Biochemist: The site on NusB, a bacterial transcription antitermination protein, mixes greasy phenylalanine rings with charged and polar side chains. How does a 72-residue minibinder cover the rings while satisfying the polar groups around them?

The target sequence is: MSRRKERELVFKVLFAHEFNPIPLSEQLEFLAEDVENKKRITPYVRKLASLCIEKKDEFDGRIKPKLINWDFERVAVVDRILLRMALAEFLYFEDIPPEVTIDEMIELGKKYGAPKSGRFINGILDSIFKDLKAEKKIKKSGRGLITKIK

The starting binder is: MDEEVERVIEQALELLAEALSDPGGRRLANFAIAALKLAKYVLENDGEDEGHGAALALAEEFVRKIRRRRKR

Here is the predicted structure of the unmutated complex.
Amino acid sequence: MSRRKERELVFKVLFAHEFNPIPLSEQLEFLAEDVENKKRITPYVRKLASLCIEKKDEFDGRIKPKLINWDFERVAVVDRILLRMALAEFLYFEDIPPEVTIDEMIELGKKYGAPKSGRFINGILDSIFKDLKAEKKIKKSGRGLITKIK
Amino acid sequence: MDEEVERVIEQALELLAEALSDPGGRRLANFAIAALKLAKYVLENDGEDEGHGAALALAEEFVRKIRRRRKR
Repeated sequence: MSRRKERELVFKVLFAHEFNPIPLSEQLEFLAEDVENKKRITPYVRKLASLCIEKKDEFDGRIKPKLINWDFERVAVVDRILLRMALAEFLYFEDIPPEVTIDEMIELGKKYGAPKSGRFINGILDSIFKDLKAEKKIKKSGRGLITKIK
Repeated sequence: MDEEVERVIEQALELLAEALSDPGGRRLANFAIAALKLAKYVLENDGEDEGHGAALALAEEFVRKIRRRRKR
């Protein structure tokens, strides 16, 4: 199973969770059942989904300063979820290049969000990544150091 | 979109009623409620087009998956 499909599953779980916070493990098992069951619930999927719920306030604290009017509640639900997923990958997944994270979240935004979600997500994530890099909070190793893809 | 979201709501309400009449149906009831909340989001956010399609598609997916689990 591709990492892209794993991100899509996490996105669906987090999107549904925003409206009806069923226990995360139950929601993962429910949504994963149709597509090669169980095998899609990898350590990556579990870790990413859990971080987005557990660290929600930390991630939102990094997103809010990047908004012009500080009206976080007006940011689309799709966009908020993708921004949190990206922050989780930036900070807690050493084997994922930040450029891959940004590109993949832009693609999900194009698929599930408004026509302008991709540009919005790109702009916010570029700014956050610059801050995290300057703060030396980006810890990447192995495959996470690959920067050839723009 | 009106017709599609109305169909999802009707299906999810039917599934919720069935789940609530079954002593072991609490988990399915929760998923039916999730589908209804997603459909509600579609109805309430007509001024900002932000994931209406994603919400409707996911609500339809919940309905389909609940039906599969009922077949047991």

Structural biologist: Every structure and outcome here is a computed view of the interface, with no laboratory measurement behind it. The binder mainly uses its second and third helices, joined by a loop. They cover the target's Phe15, Phe19 and Phe30, with salt bridges to its Lys12, Glu26 and Glu33.

Biochemist: Can I order A54Y without worrying about losing binding?

Structural biologist: Yes, predicted binding improves greatly. On the binder's third helix, Ala54 reaches only the target's Tyr112. Tyrosine keeps that contact and adds Phe11, Lys12 and Phe15. Its broad ring probably fills space among the aromatics that a methyl group leaves open. This design becomes the running best.

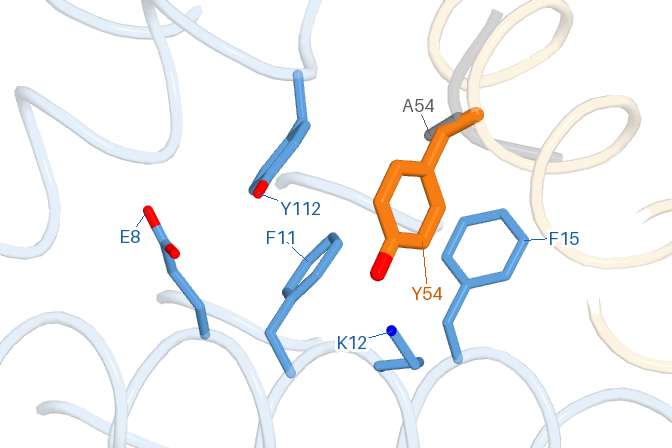
A54Y beside the target's Phe11, Lys12, Phe15 and Tyr112, with the old side chain gray, the new one orange and target residues blue. The close-ups each come from a single predicted structure, whose polar contacts are dashed; the text goes by what most predictions agree on, which may be fewer bonds.

Biochemist: Does K65H improve complementarity at the interface?

Structural biologist: No, modelled binding is far worse. Lys65, on the third helix, lies against the target's Phe30 and Leu31 and hydrogen-bonds to the Leu31 backbone. Histidine touches both but bonds to the Phe30 backbone instead. A short, mostly neutral ring may substitute poorly for a flexible cation, though the contacts hardly explain so large a loss. Lysine stays.

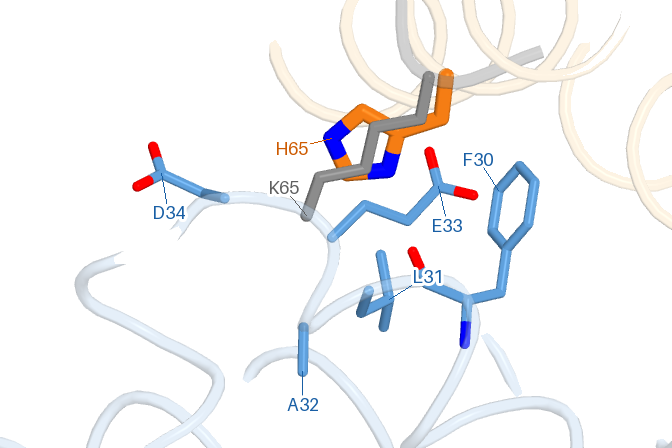
K65H near the target's Phe30 and Leu31.

Biochemist: Should I prioritize K37N when choosing which binders to make?

Structural biologist: No, expected binding falls, so we keep lysine. From the second helix, Lys37 touches the target's Phe19 and Asn20 and hydrogen-bonds to Asn20. The shorter asparagine stays against Phe19 and bonds to its backbone, but loses Asn20, which may account for the drop.

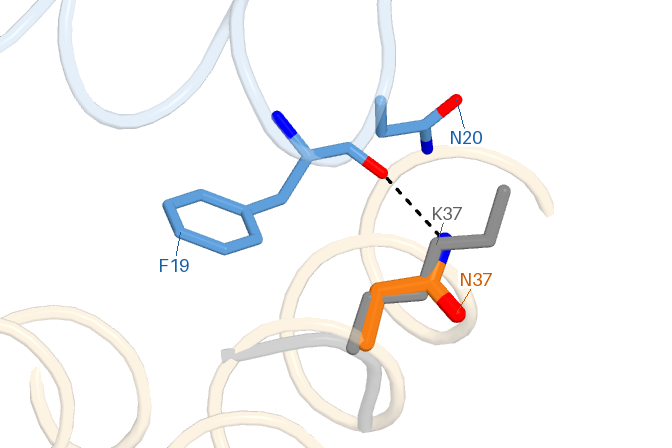
K37N with the target's Phe19 and Asn20.

Biochemist: Tell me whether E50G leaves binding better or worse than the running best.

Structural biologist: Better, according to the prediction. In the running best, the binder's loop residue Glu50 rests against the target's Ala114. Glycine only grazes Tyr112, Gly113 and Ala114, and the binder's Lys65 loses its packing with the target's Leu31. The contacts don't explain the gain; perhaps the loop benefits from flexibility or from shedding an unpaired charge. Gly50 is carried forward with Tyr54.

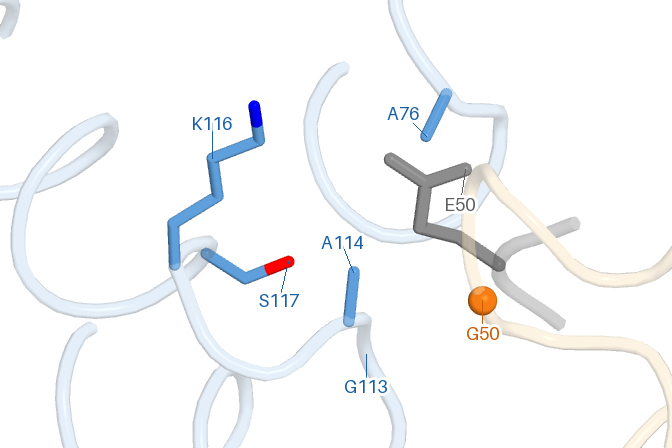
E50G near the target's Ala76, Gly113 and Ala114.

Biochemist: Predict the outcome of Y54D on complex formation.

Structural biologist: It is predicted to be strongly disfavoured. Aspartate keeps the target's Tyr112 but gives up Phe11, Lys12 and Phe15. Elsewhere, the binder's Tyr41 trades the target's Val77 for Phe15. A short carboxylate is costly to strip of water and probably leaves this aromatic patch uncovered. Tyrosine stays.

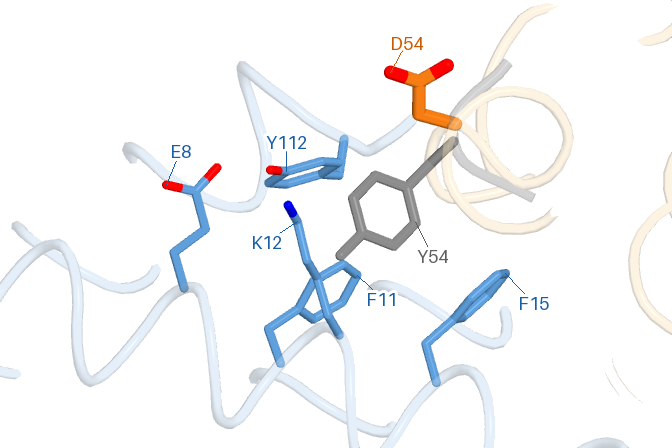
Y54D among the target's Phe11, Lys12, Phe15 and Tyr112.

Biochemist: Would Y41N be safe to order, as far as binding goes?

Structural biologist: No, predicted binding drops sharply. Tyr41, on the second helix, spans the target's Phe19 and Val77, whereas asparagine reaches only Phe19. A small polar amide seems unable to cover this hydrophobic surface as a ring does, and we leave the mutation behind.

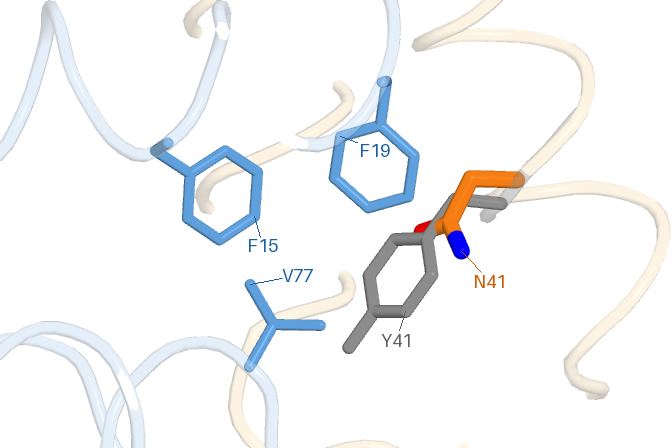
Y41N facing the target's Phe15, Phe19 and Val77.

Biochemist: Does Y54I make for a better fit against the target?

Structural biologist: No, computed binding worsens. Isoleucine retains the target's Lys12, Phe15 and Tyr112 but misses Phe11. The binder's Tyr41, Leu58 and Glu61 also lose packing against the target's Val77, Ala16 and Lys12, respectively. Hydrophobicity alone appears insufficient without the ring's reach and flat shape, so Tyr54 remains.

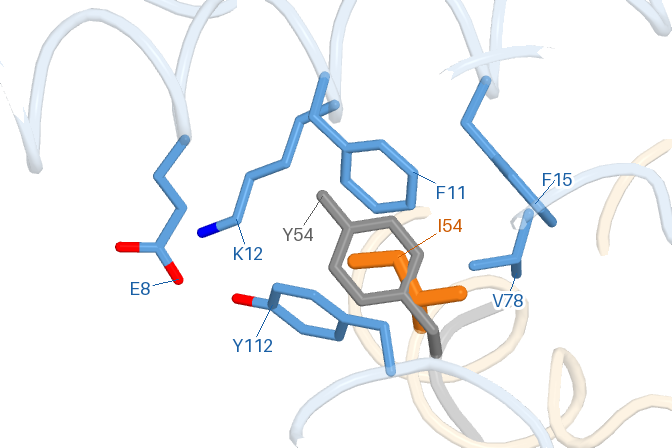
Y54I with the target's Phe11, Lys12, Phe15 and Tyr112.

Biochemist: Should A55S be a priority for synthesis?

Structural biologist: No, its predicted binding is weaker. Ala55, on the third helix, sits against the target's Phe15, and serine does too. The contact alone doesn't explain the loss, but a hydroxyl beside a nonpolar ring may go unsatisfied, and serine favours helices less than alanine does. We keep alanine.

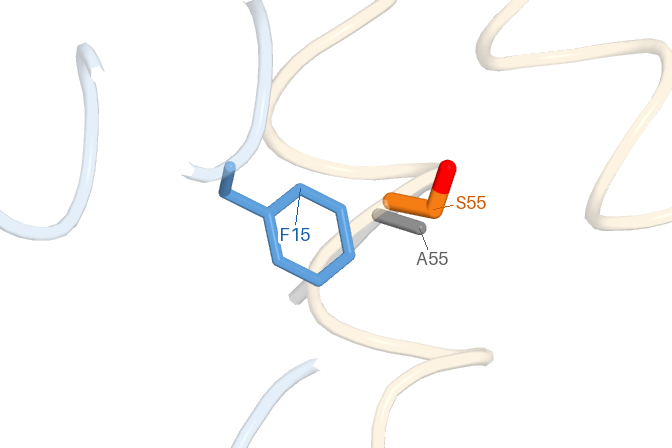
A55S next to the target's Phe15.

Biochemist: Is R69K better or worse than the running best?

Structural biologist: Neither; modelled binding looks about equal. Near the end of the third helix, Arg69 touches the target's Phe30, forms a salt bridge with Glu33 and hydrogen-bonds to the Glu29 backbone. Lysine loses only the backbone bond, suggesting that a long, positively charged side chain is enough. With no gain, arginine stays.

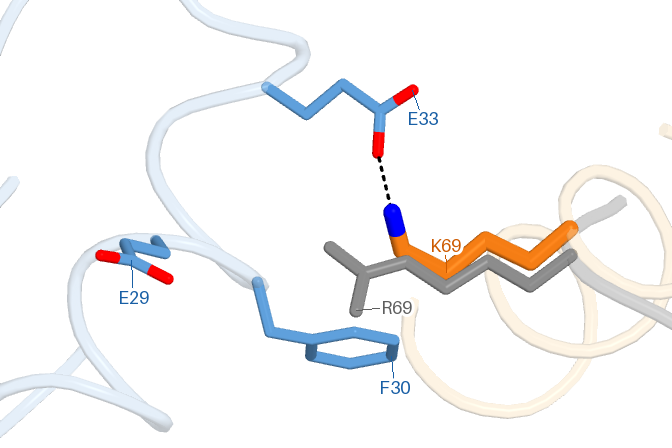
R69K alongside the target's Glu29, Phe30 and Glu33.

Biochemist: What do you predict K37L does to complex formation?

Structural biologist: The complex is expected to be much less favourable. Leucine still touches the target's Phe19 and Asn20 but cannot make lysine's hydrogen bond to Asn20. The binder's Lys65 also loses its bond to the target's Leu31 backbone. As with asparagine here, leaving Asn20 without that partner may be costly. The running best is unchanged.

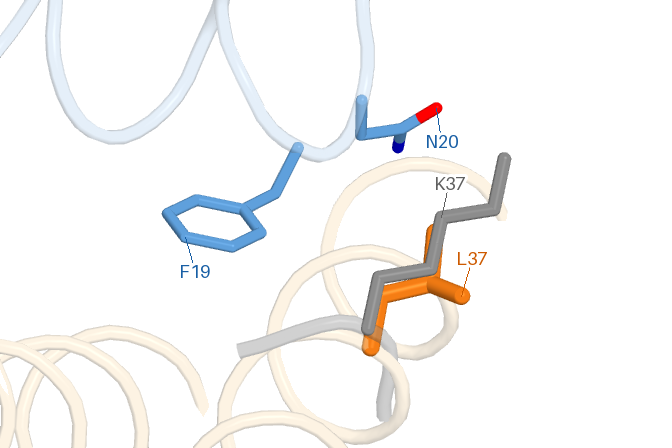
K37L against the target's Phe19 and Asn20.

Biochemist: Can I order A34T without putting binding at risk?

Structural biologist: Yes, binding is predicted to improve. On the second helix, Ala34 simply touches the target's Asn20. Threonine adds a hydrogen bond to it and reaches the target's Ala16, plausibly because it offers both a hydroxyl and a methyl. The binder's Lys37 lets go of Asn20, while its Arg27 gains a salt bridge to the target's Glu29. Thr34 joins Gly50 and Tyr54 in the running best.

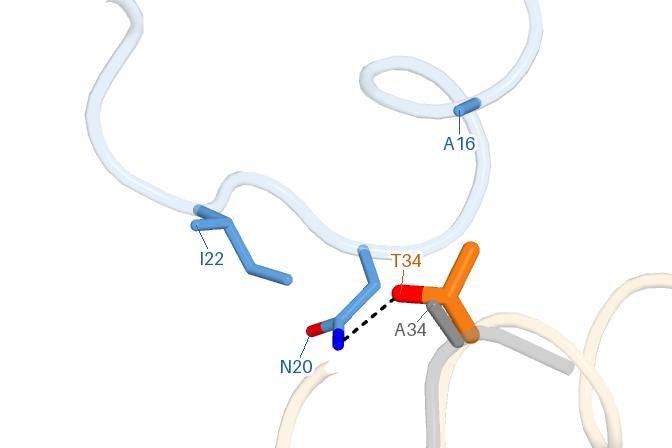
A34T near the target's Ala16, Asn20 and Ile22.

Biochemist: Does I66V improve complementarity?

Structural biologist: No, predicted binding is about the same. Either side chain on the third helix meets the target's Phe30, so the extra carbon seems dispensable. Elsewhere, the binder's Gly51 gains a backbone hydrogen bond with the target's Tyr112, and the binder's Arg27 loses its bridge to Glu29. Isoleucine is retained.

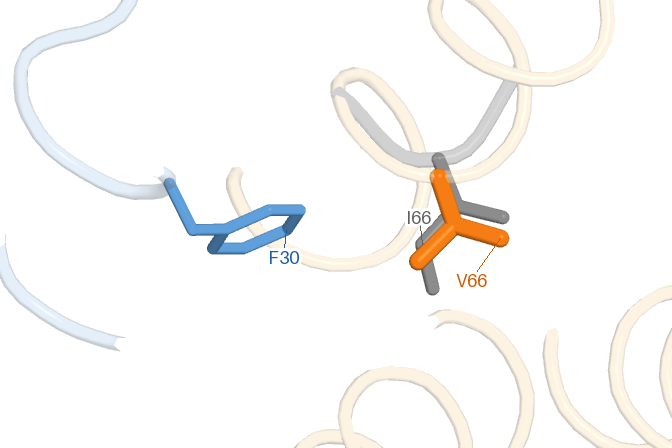
I66V beside the target's Phe30.

Biochemist: Should I move G51I up my list?

Structural biologist: No, expected binding falls. Gly51, in the binder's loop, only brushes the target's Phe15, Val78 and Tyr112. Isoleucine presses against Phe15 and Val78, but the binder's Thr34 and Tyr41 lose the target's Ala16 and Val77. Although new backbone hydrogen bonds appear elsewhere, the branched bulk may nudge the second helix out of position. Glycine stays.

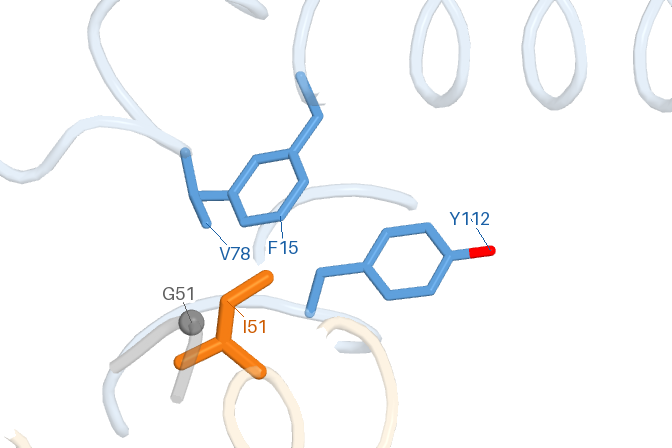
G51I among the target's Phe15, Val78 and Tyr112.

Biochemist: Tell me how G51S compares with the running best.

Structural biologist: About equal in the model. Serine touches the target's Phe15 and hydrogen-bonds to the backbone of Val77 and Val78, while the binder's Lys65 loses its bond to the target's Leu31. A small side chain apparently fits, but the added bonds bring no net gain, so we keep glycine.

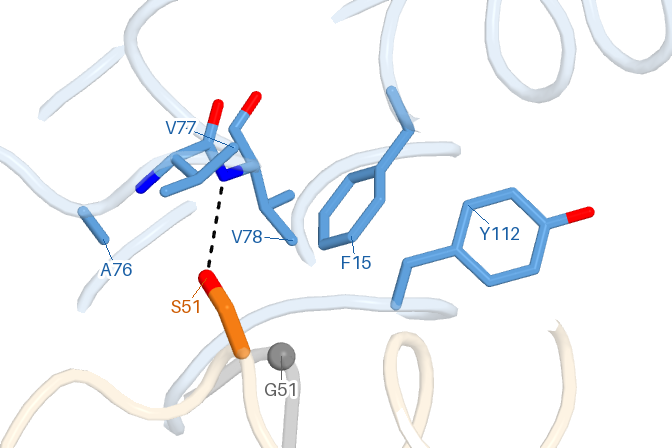
G51S with the target's Phe15, Val77 and Val78.

Biochemist: Predict how Y41F affects complex formation.

Structural biologist: It is predicted to leave it essentially unaffected. Phenylalanine covers the target's Phe19 and Val77 just as tyrosine does. Together with the asparagine result, this suggests that the ring matters and the hydroxyl is optional. Tyr41 stays in the running best.

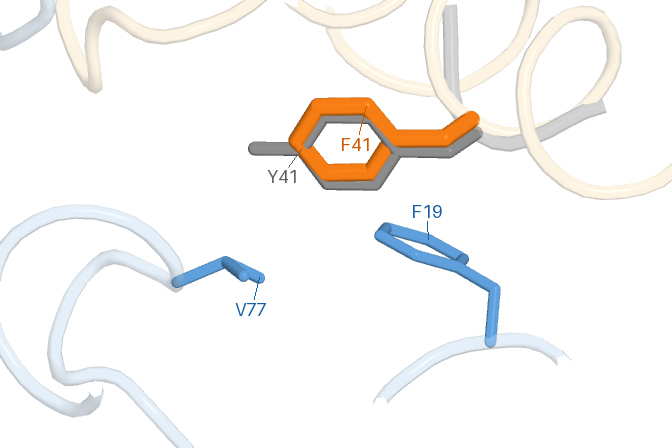
Y41F facing the target's Phe19 and Val77.

Biochemist: With Thr34 in the binder, can I order K37N without losing binding?

Structural biologist: Yes, predicted binding holds steady, although this mutation hurt earlier. Lys37 now touches only the target's Phe19, and asparagine keeps that contact while bonding to its backbone. The binder's Thr34 has taken over the hydrogen bond to Asn20, which probably makes lysine less important. With no improvement, it isn't adopted.

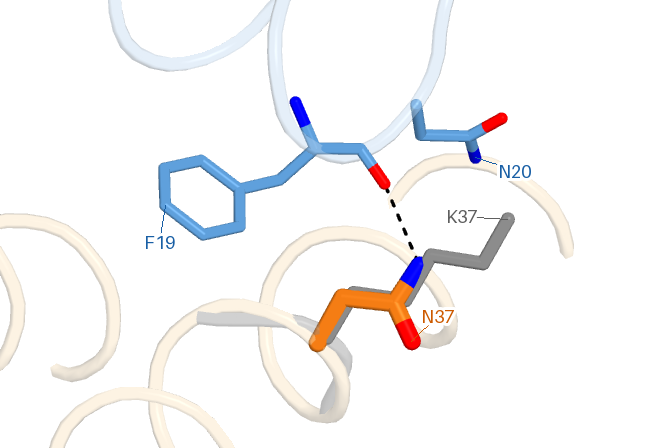
K37N in the Thr34 design, with the target's Phe19 and Asn20.

Biochemist: Does Y54Q complement the target any better?

Structural biologist: No, modelled binding worsens. Glutamine reaches the target's Phe11, Phe15 and Tyr112, the same residues tyrosine touches in the running best, but a flexible amide probably covers them less well. The binder's Thr34 and Tyr41 also lose the target's Ala16 and Val77, though its Lys37 regains Asn20. We keep tyrosine.

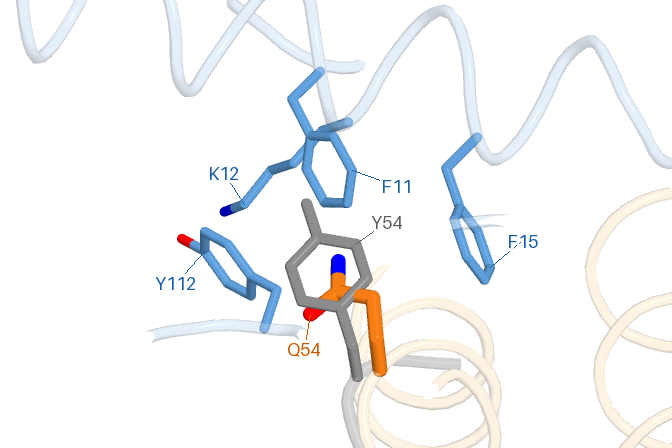
Y54Q among the target's Phe11, Phe15 and Tyr112.

Biochemist: Which design comes out best overall?

Structural biologist: The one carrying A54Y, E50G and A34T. It is predicted to bind far better than the starting design, with a confidently modelled interface.

Its sequence is: MDEEVERVIEQALELLAEALSDPGGRRLANFAITALKLAKYVLENDGEDGGHGYALALAEEFVRKIRRRRKR

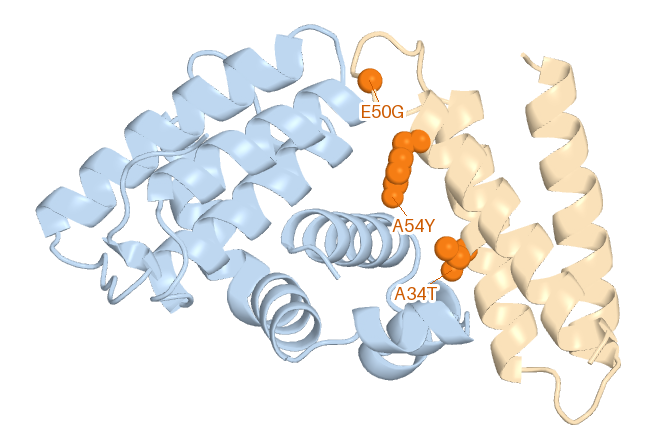
The whole final complex, with the target pale blue, the binder pale orange and the side chains changed from the start as orange spheres.

Biochemist: So what does this target want from a binder?

Structural biologist: The predictions favor aromatic rings at two binder positions: tyrosine at 54, against the target's Phe11, Phe15 and Tyr112, and tyrosine or phenylalanine at 41, against its Phe19 and Val77. The binder's Leu38, Leu58, Phe31 and Phe62 complete the hydrophobic face, though they go untested. Next to the target's Phe15, small residues fare best: alanine at 55, and glycine or serine at 51. Glycine is also preferred to glutamate at 50.

The target's Asn20 appears to want a side-chain hydrogen-bond partner, and threonine at 34 supplies one, after which 37 accepts lysine or asparagine. Around the target's Phe30, the predictions favor lysine at 65, isoleucine or valine at 66, and arginine or lysine at 69 to pair with Glu33.

They argue against trading either ring for a polar side chain, and against isoleucine at 54 or 51, serine at 55, histidine at 65, and removing Lys37 while it is the side chain bonding to the target's Asn20.